# Antibody Fv variants against actin-related protein 2/3 complex subunit 5

The target was actin-related protein 2/3 complex subunit 5 from Anaeramoeba flamelloides.

Target sequence: MSLSQFLENPPYESEPQEKQRIYEQVINSLSDTADNKMKDTCNNLDTDQQDALMRYIYKGLENCDSSLKLLKWHGVLSEVAGLGCIMRVMSEKRKRVL

Starting Fv, numbered sequentially along each chain: VH: QVQLQESGPGLVKPSETLSLTCTVSGFSIDDYAVHWVRQAPGKGLEWLGVIFDENNQFYNTPFTSRLTISVDTSKNQFSLKLSSVTAADTAVYYCARLDDGAFEHWGQGTLVTVSS VL: EIVLTQSPDFQSVTPKEKVTITCRASQSVGKYLHWYQQKPDQSPKLLIKHASTLQSGIPSRFSGSGSGTDFTLTINSLEAEDAATYYCQQMHGLLLTFGQGTKLEIK

Computed backbone of the complex, before any changes:
């Protein structure tokens, strides 16, 4: 299961157990991605997938999961997707990945 | 039914602080950010800022030194304070809810006139 | 800051005509461009979001197109009730911005 497949249909409406299961898969995928592959990964996502990825990054940082790695992801994604990604993620609080 | 309603004094003296309240109903403030937008008479729309939660706000650049947006979650109320007002701050002030990047719900707006 | 420039600023139009309003962004905003209608003494009303998605309850004579920097709002057959000011708005940058507006009046 690829990272892009997880991000294509984020589990915003799923039950908490399903959200947790997918969250763990996404965080593991982000942790396992080499730093030099992050930019290409972000560039290959569409805008909705980029917003979903940012939601996982913020939740992972909140939970203190892989924090150094997620800070690198945050920097790369912000550069690729633009700062509006952060504004949309913060404003649209109903879209919860976890 | 989603509703946003602005309220506050219609007249404010120059150099004083403009204070407005936006009361919301029909949705959880845990699910949506509330933004403030204003419109000077005969002019266009100007975004002022947003509050994400009690500790996280973001203001448009011209207003960073004068604007405070806050929320009282127990009352479903958002507040706007704009200090040191001048005639240039005369406008209709709106609160609005963002859905999927767009403002789908607006208050009716309240006119604030800055005049001696 | 992303500047949105609308054209024209003002247009006097005849009912039943096709009307085109443009919005040009100073840098790409992808699909995060929205259109609003505002009638005198009323709040803005969302017409189109994400460049081309017509909102529920909005007449099908309204349509939107474009991506990146160049966007168009089209009213296919103008009705008298369409006399209003139209605004574009972007949500790609951190600072939300509106176009300066396009006022349509009926001849």
């Amino acid at each position: 299961m690829s990272l892009s497949q997880f991000l294509e249909n984020p589990p915003y409406e799923s039950e908490p157990q399903e959200k947790q299961r997918i969250y763990e898969q996404v965080i593991n995928s982000l942790s396992d991605t080499a730093d030099n592959k992050m930019k290409d990964t972000c560039n290959n996502l569409d805008t909705d997938q980029q917003d979903a990825l940012m939601r996982y990054i913020y939740k992972g940082l909140e939970n203190c999961d892989s924090s150094l790695k997620l800070l690198k992801w945050h920097g790369v994604l912000s550069e690729v997707a633009g700062l509006g990604c952060i504004m949309r993620v913060m404003s649209e609080k109903r879209k919860r990945v976890l | 039914q989603v509703q946003l309603q602005e309220s506050g004094p219609g007249l404010v003296k120059p150099s004083e602080t403009l204070s407005l309240t936006c009361t919301v109903s029909g949705f959880s403030i845990d699910d949506y950010a509330v933004h403030w937008v204003r419109q000077a008479p005969g002019k266009g729309l100007e975004w002022l800022g947003v509050i994400f939660d009690e500790n996280n706000q973001f203001y448009n650049t011209p207003f960073t030194s004068r604007l405070t947006i806050s929320v009282d979650t127990s009352k479903n109320q958002f507040s706007l304070k704009l200090s040191s007002v001048t005639a240039a701050d005369t406008a209709v002030y709106y609160c609005a809810r963002l859905d999927d990047g767009a403002f789908e719900h607006w208050g009716q707006g309240t006119l604030v006139t800055v005049s001696s | 800051e992303i500047v949105l420039t609308q054209s024209p600023d003002f247009q006097s139009v005849t009912p039943k005509e096709k009307v085109t309003i443009t919005c040009r962004a100073s840098q790409s905003v992808g699909k995060y461009l929205h259109w609003y209608q505002q009638k005198p003494d009323q709040s803005p009303k969302l017409l189109i979001k994400h460049a081309s998605t017509l909102q529920s309850g909005i007449p099908s004579r309204f349509s939107g197109s474009g991506s990146g920097t160049d966007f168009t709002l089209t009213i296919n057959s103008l009705e008298a009730e369409d006399a209003a000011t139209y605004y574009c708005q972007q949500m790609h940058g951190l600072l939300l911005t509106f176009g300066q507006g396009t006022k349509l009046e009926i001849k």

All structures and binding outcomes here were computed, and would need experiments to confirm them.

## Candidate 1: VH L98Q and VL K31Y/H92Q

VH L98Q with VL K31Y/H92Q left predicted binding essentially unchanged, so the starting design remained the incumbent. In CDR-H3, VH Q98 gained a hydrogen bond to target S91. VL Y31 replaced a salt bridge to target D48 with a hydrogen bond, and the backbone of VL Q92 bonded to target R88 instead of G84. Backbone bonds to target S91, E92 and K93 were lost elsewhere, perhaps offsetting any benefit.

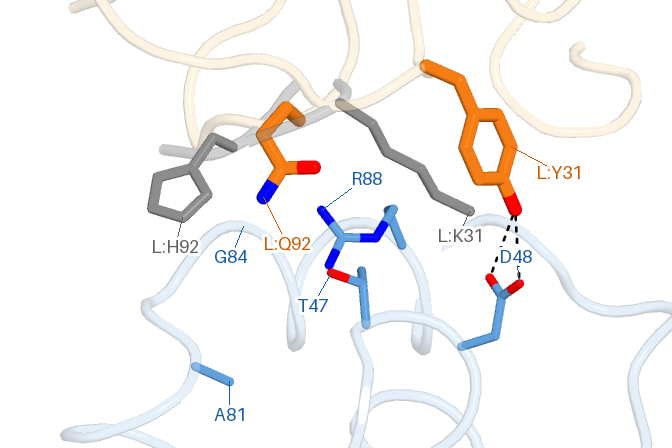
VL H92Q and K31Y near target D48, G84 and R88, with old side chains gray, new ones orange and target residues blue. Only one of the repeated predictions is pictured each time, with dashes for its possible hydrogen bonds; the description keeps to bonds found in a majority of the models.

## Candidate 2: VH D100I and VL L94Y

VH D100I with VL L94Y ranked far worse. In CDR-H3, VH I100 lay against target K95 but lacked the aspartate's salt bridge to it and the backbone bond to E92. In CDR-L3, VL L94 had touched both target L83 and M87, whereas tyrosine reached only L83. Either swap could have caused the drop.

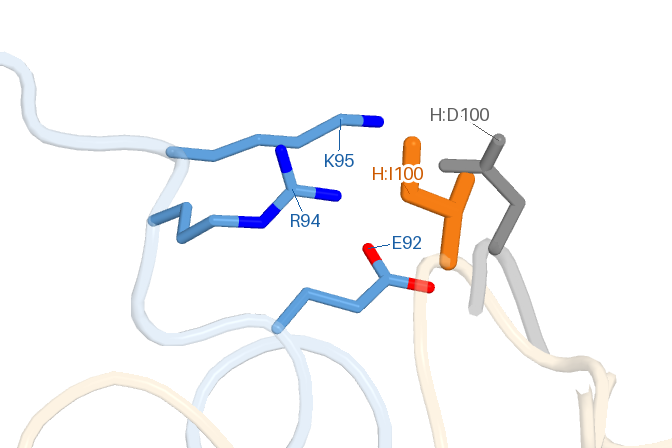
VH D100I beside target E92, R94 and K95.

## Candidate 3: VH D30E/D31Y/Y32I

Predicted binding was reduced by VH D30E/D31Y/Y32I. CDR-H1 had held target R96 through a backbone bond from VH D30 and a salt bridge from VH D31, and both disappeared. VH I32 still rested on target R94 but could not supply the tyrosine's hydrogen bond. The loop probably became a poorer polar match for this basic stretch, though no swap could be singled out.

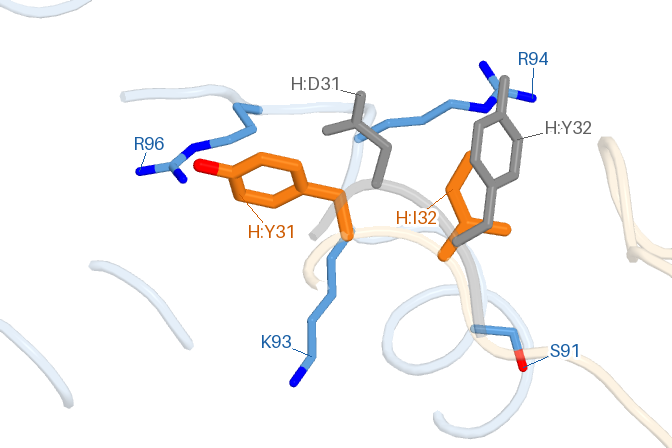
VH D31Y and Y32I with target S91, K93, R94 and R96.

## Candidate 4: VL H92W/L94V

VL H92W/L94V gave a large predicted gain and became the incumbent. VL H92 had offered a backbone bond to target G84. Tryptophan kept it, added another to L83, lay across A81 and G82, and hydrogen-bonded to the backbone of V80. VL V94 preserved the leucine's contacts with target L83 and M87.

Alanine and glycine leave the main chain accessible, which may let a broad ring settle close to it. This pointed to the tryptophan, although the swaps were not separated here.

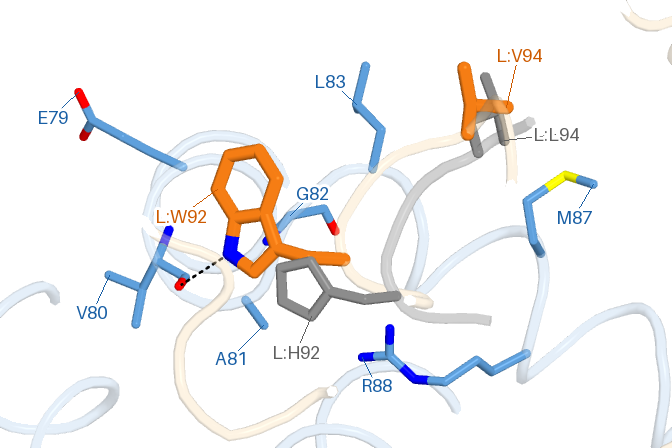
VL H92W and L94V against target V80, A81, G82, L83 and M87.

## Candidate 5: VH D31Y/G101S and VL L96I

VH D31Y/G101S with VL L96I came out far behind the new incumbent in the prediction. VH Y31 retained the backbone bonds to target K93 and R94 but gave up the salt bridge to R96. VH S101 leaned on target R88 and lost the glycine's backbone bond to E92, possibly because a side chain constrained the loop. VL position 96 only grazed target M87 with either residue.

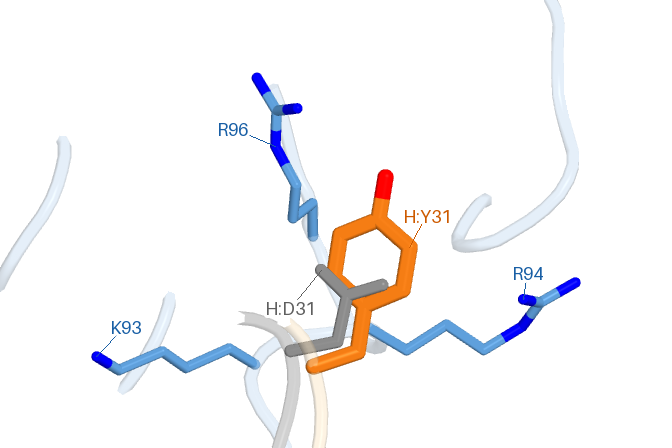
VH D31Y alongside target K93, R94 and R96.

## Candidate 6: VH F52M/F58M and VL Y32S

Combining VH F52M/F58M with VL Y32S produced a predicted loss. Both CDR-H2 methionines still met target M87, and VH M52 kept M90 and gained a backbone bond to K93, but no longer covered S91. VL Y32 had packed against target T47, A81 and R88 and hydrogen-bonded to Q50 and R88, while serine scarcely reached R88. The missing tyrosine ring was a plausible cause, but its effect was mixed with the others.

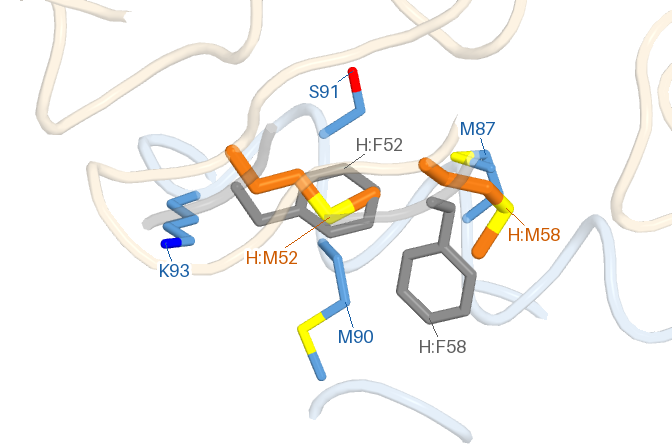
VH F52M and F58M around target M87, M90, S91 and K93.

## Candidate 7: VH Y32R

VH Y32R alone sharply reduced predicted binding. Tyrosine had lain against target E92 and R94, and arginine kept only E92. Packing of VH A33 on target S91 and of VH L98 on target E92 also disappeared. A positive charge beside the target's basic loop was probably unfavorable and may have unsettled its neighbors.

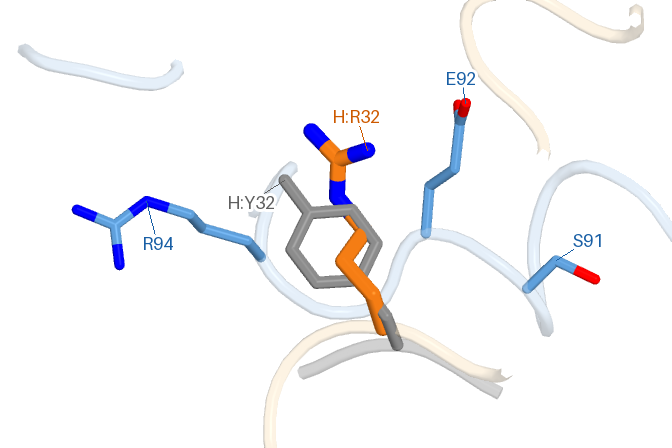
VH Y32R next to target S91, E92 and R94.

## Candidate 8: VH F58Y/D99S and VL M91L

The candidate carrying VH F58Y/D99S and VL M91L ranked worse. VH S99 replaced a like-charge approach to target E92 with a hydrogen bond, and VL L91 added packing on target G84 and M87. However, VH Y58 lost the phenylalanine's hold on target M87, and VH L98 and G101 lost their contacts with target E92. These losses may have outweighed the additions.

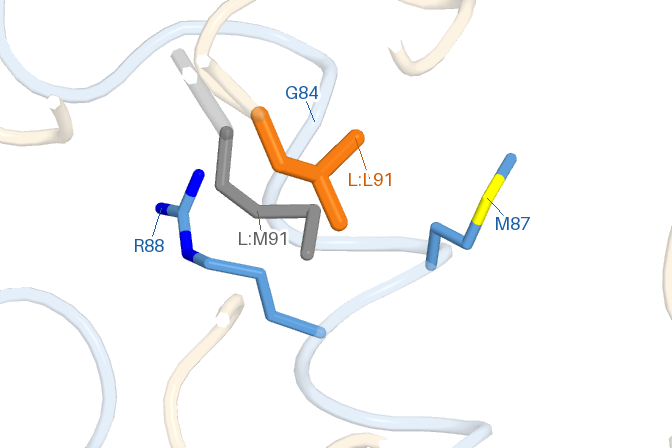
VL M91L with target G84, M87 and R88.

## Candidate 9: VL M91N

VL M91N improved predicted binding and was carried forward with VL W92 and V94. Like methionine, asparagine lay against target R88 and bonded to it through the backbone, so the contacts did not explain the gain. A shorter, polar side chain may have been better suited to the arginine's surroundings.

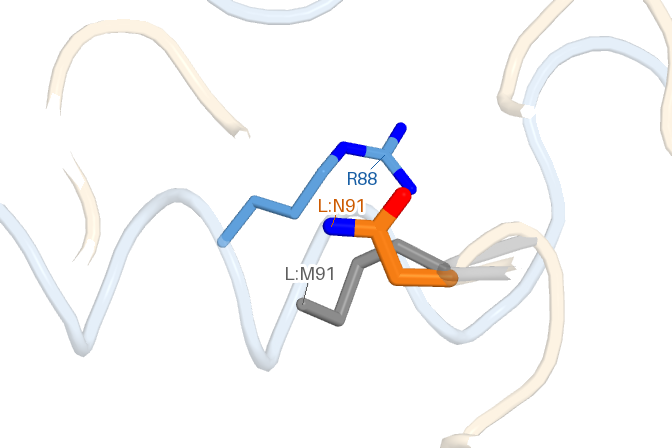
VL M91N beside target R88.

## Candidate 10: VL W92H/G93D

VL W92H/G93D came out behind in the prediction. Restoring histidine removed the packing and hydrogen bonds along target V80 to G84, leaving a backbone bond to R88 in their place. VL D93, like the glycine before it, only brushed target G84. The result fitted a need for a larger ring at VL position 92, although losing glycine's flexibility could also have mattered.

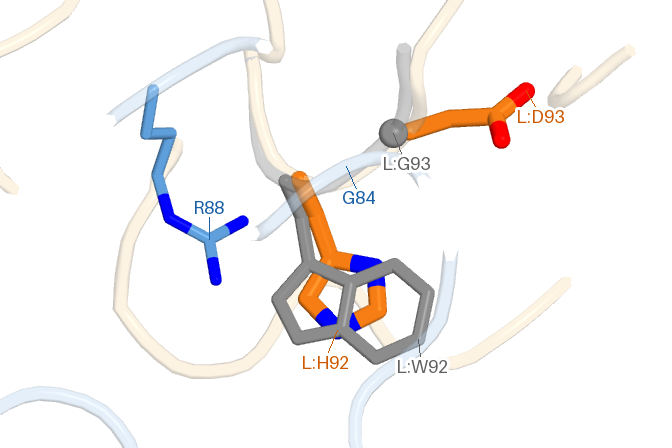
VL W92H and G93D near target G84 and R88, with the old binder overlaid on the new pose.

## Candidate 11: VL V94H

A predicted loss followed the single swap VL V94H. Valine had spanned target L83 and M87, but histidine touched only L83, as tyrosine had in candidate 2. This hydrophobic patch appeared to prefer an aliphatic side chain to a polar ring. Elsewhere, VH D53 lost a salt bridge to target K93, and VL Y32 lost its packing on target A81.

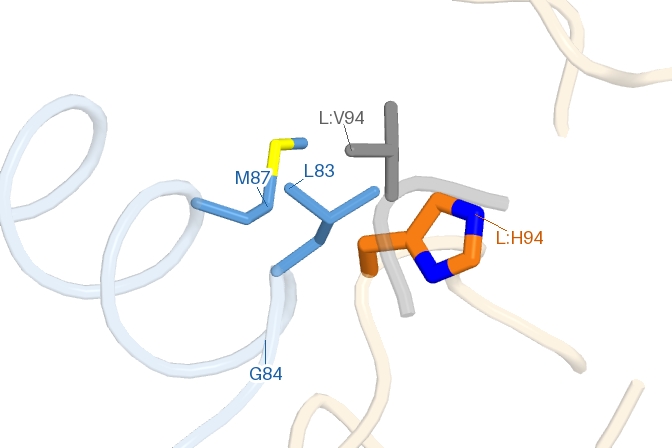
VL V94H facing target L83, G84 and M87.

## Candidate 12: VH D100K and VL N91D/W92I

VH D100K with VL N91D/W92I ranked far below the incumbent. The complex could not be modelled reliably, so the new contacts were unknown. The swaps reversed the charge that had paired with target K95, introduced an acid where VL N91 had met target R88, and removed the ring covering target A81 and G82. Any of these might have contributed.

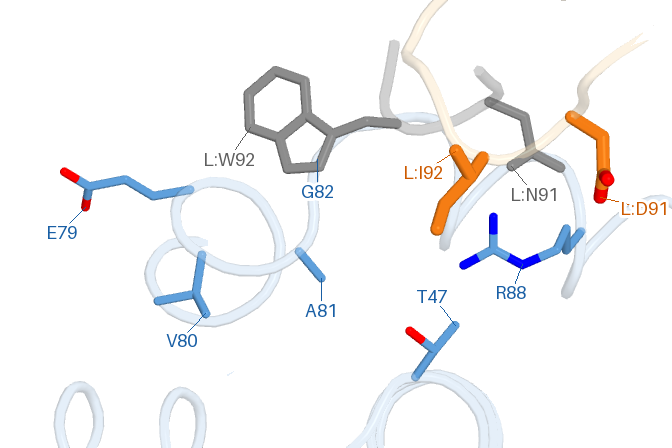
VL W92I and N91D, drawn with target T47, V80, A81, G82 and R88.

## Candidate 13: VH D31G/Y32A/D100G

Predicted binding held about level with VH D31G/Y32A/D100G, and the incumbent stayed. VH G31 lost the backbone pairing with target K93 and R94 and the salt bridge to R96, while VH A32 made no lasting contact. VH G100 kept the backbone bond to target E92, shedding both the salt bridge to K95 and the like charge near E92.

These side chains therefore seemed dispensable as a group. Earlier losses involving them may have owed more to the incoming residues, or to accompanying swaps, than to the contacts removed.

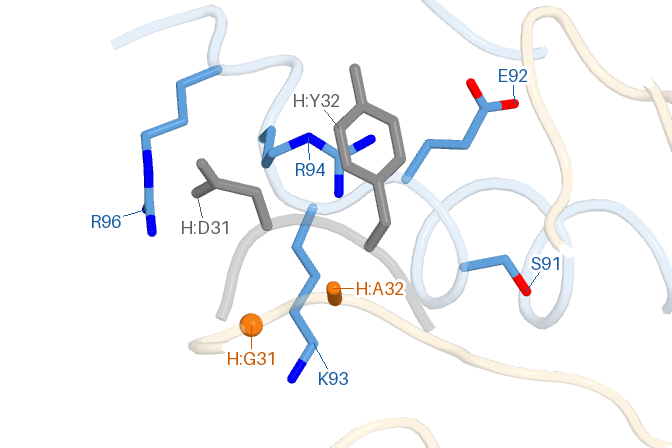
VH D31G and Y32A along target S91, E92, K93, R94 and R96.

## Candidate 14: VH V50T/F58N/D100E

VH V50T/F58N/D100E ranked about the same as the incumbent and was not kept. VH V50 had been only marginally in touch with target M87 and S91, so threonine had little to lose. VH N58 still packed against target M87, although VH W47 no longer did. VH E100 retained the backbone bond to target E92, lost the K95 salt bridge and approached the like-charged D48. Again, that salt bridge appeared optional.

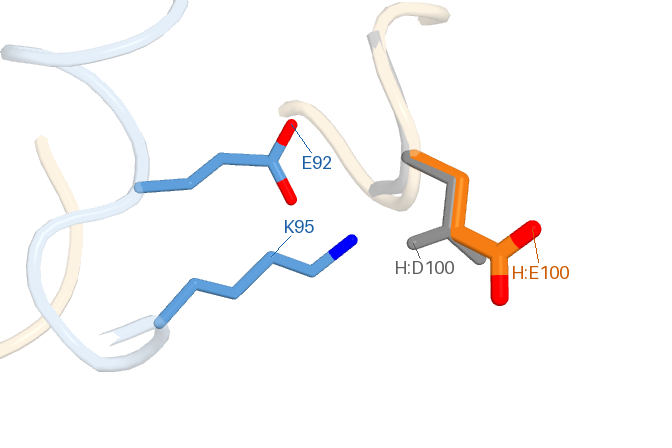
VH D100E near target E92 and K95.

## Candidate 15: VL Y32R

VL Y32R made no appreciable difference to predicted binding, and tyrosine was retained. In CDR-L1, arginine preserved packing on target T47 and R88 and the hydrogen bond to Q50, adding a bond to the T47 backbone and a salt bridge to D51. It also gave up target A81 and the hydrogen bond to R88, and placed a positive charge beside R88. The benefits and costs plausibly cancelled.

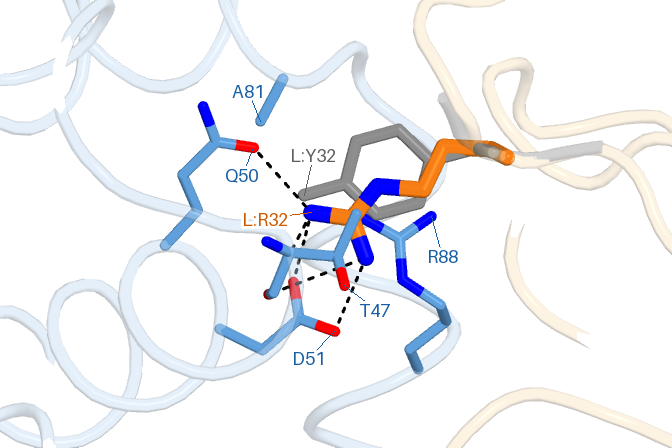
VL Y32R among target T47, Q50, D51, A81 and R88.

## Candidate 16: VH D31N/H35N/F58R

VH D31N/H35N/F58R brought a large predicted loss. VH N31 exchanged the salt bridge to target R96 for a hydrogen bond and lost the backbone pairing with K93 and R94. VH N35 dropped the histidine's hydrogen bond to target S91, and VH R58 hardly met target M87. Since candidate 13 had tolerated similar losses at VH position 31, the other swaps were reasonable suspects, though neither was isolated.

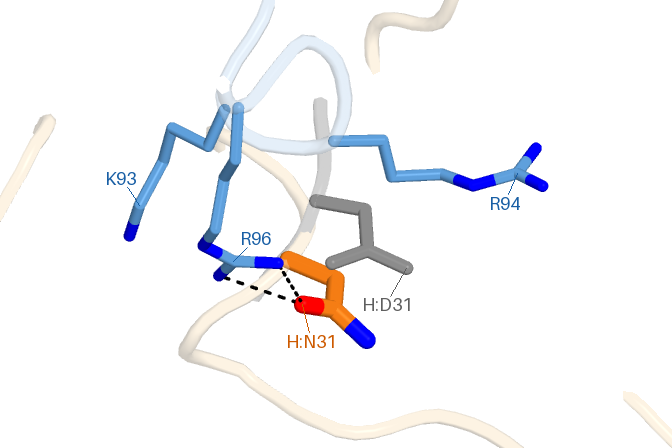
VH D31N next to target K93, R94 and R96.

## Candidate 17: VL W92F/V94L/L96V

VL W92F/V94L/L96V came out ahead in the prediction and became the incumbent. VL F92 packed across target V80, A81 and G82 and kept the backbone bonds to L83 and G84, suggesting that the tryptophan's hydrogen bond to V80 was unnecessary. VL L94, the starting residue, covered target L83 and M87 as valine had. VL position 96 had no stable target contact before or after. The gain could not be assigned to any one swap.

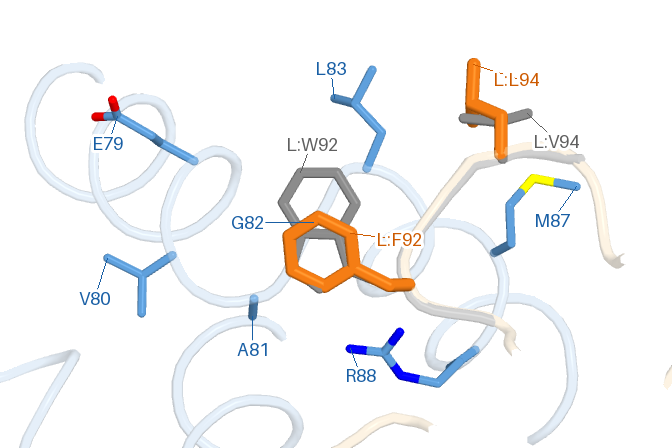
VL W92F and V94L against target V80, A81, G82, L83 and M87.

## The best design and what the target favored

Candidate 17 was the best overall. It ranked far better than the start, with a confidently predicted interface, and differed from it by VL M91N/H92F/L96V.

Final Fv: VH: QVQLQESGPGLVKPSETLSLTCTVSGFSIDDYAVHWVRQAPGKGLEWLGVIFDENNQFYNTPFTSRLTISVDTSKNQFSLKLSSVTAADTAVYYCARLDDGAFEHWGQGTLVTVSS VL: EIVLTQSPDFQSVTPKEKVTITCRASQSVGKYLHWYQQKPDQSPKLLIKHASTLQSGIPSRFSGSGSGTDFTLTINSLEAEDAATYYCQQNFGLLVTFGQGTKLEIK

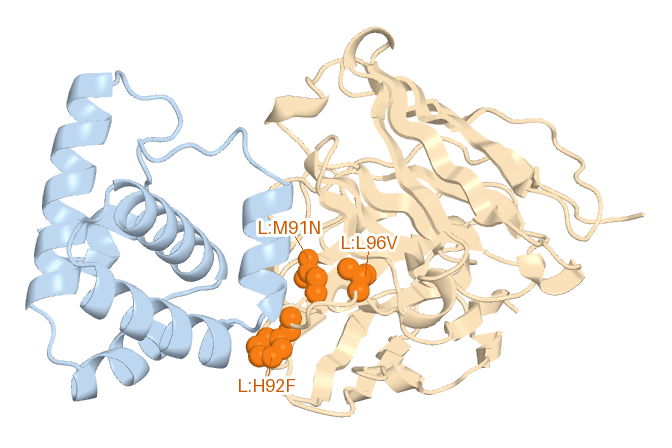
The whole final complex, with the target pale blue, the binder pale orange and side chains that differ from the start as orange spheres.

The predictions favored a large aromatic residue, phenylalanine or tryptophan, at VL position 92, lying over target A81 and G82 with its backbone bonded to L83 and G84. They favored leucine or valine at VL position 94, spanning target L83 and M87, and asparagine over methionine at VL position 91, beside target R88. At VL position 32, either tyrosine or arginine served to reach target T47, Q50 and R88.

The best designs also kept VH F52 and F58 on target M87, VH A33 and H35 on target S91, and the backbone of VH D100 and G101 on target E92. Evidence here was less direct, because these positions changed only in combinations or not at all, and asparagine was tolerated at VH position 58. Salt bridges to target K95 and R96 appeared expendable.

The clearest things to avoid in the predictions were arginine at VH position 32 and histidine at VL position 94. Combined swaps also cautioned against tyrosine at VH position 31 or VL position 94, serine at VL position 32, and giving up the large ring at VL position 92.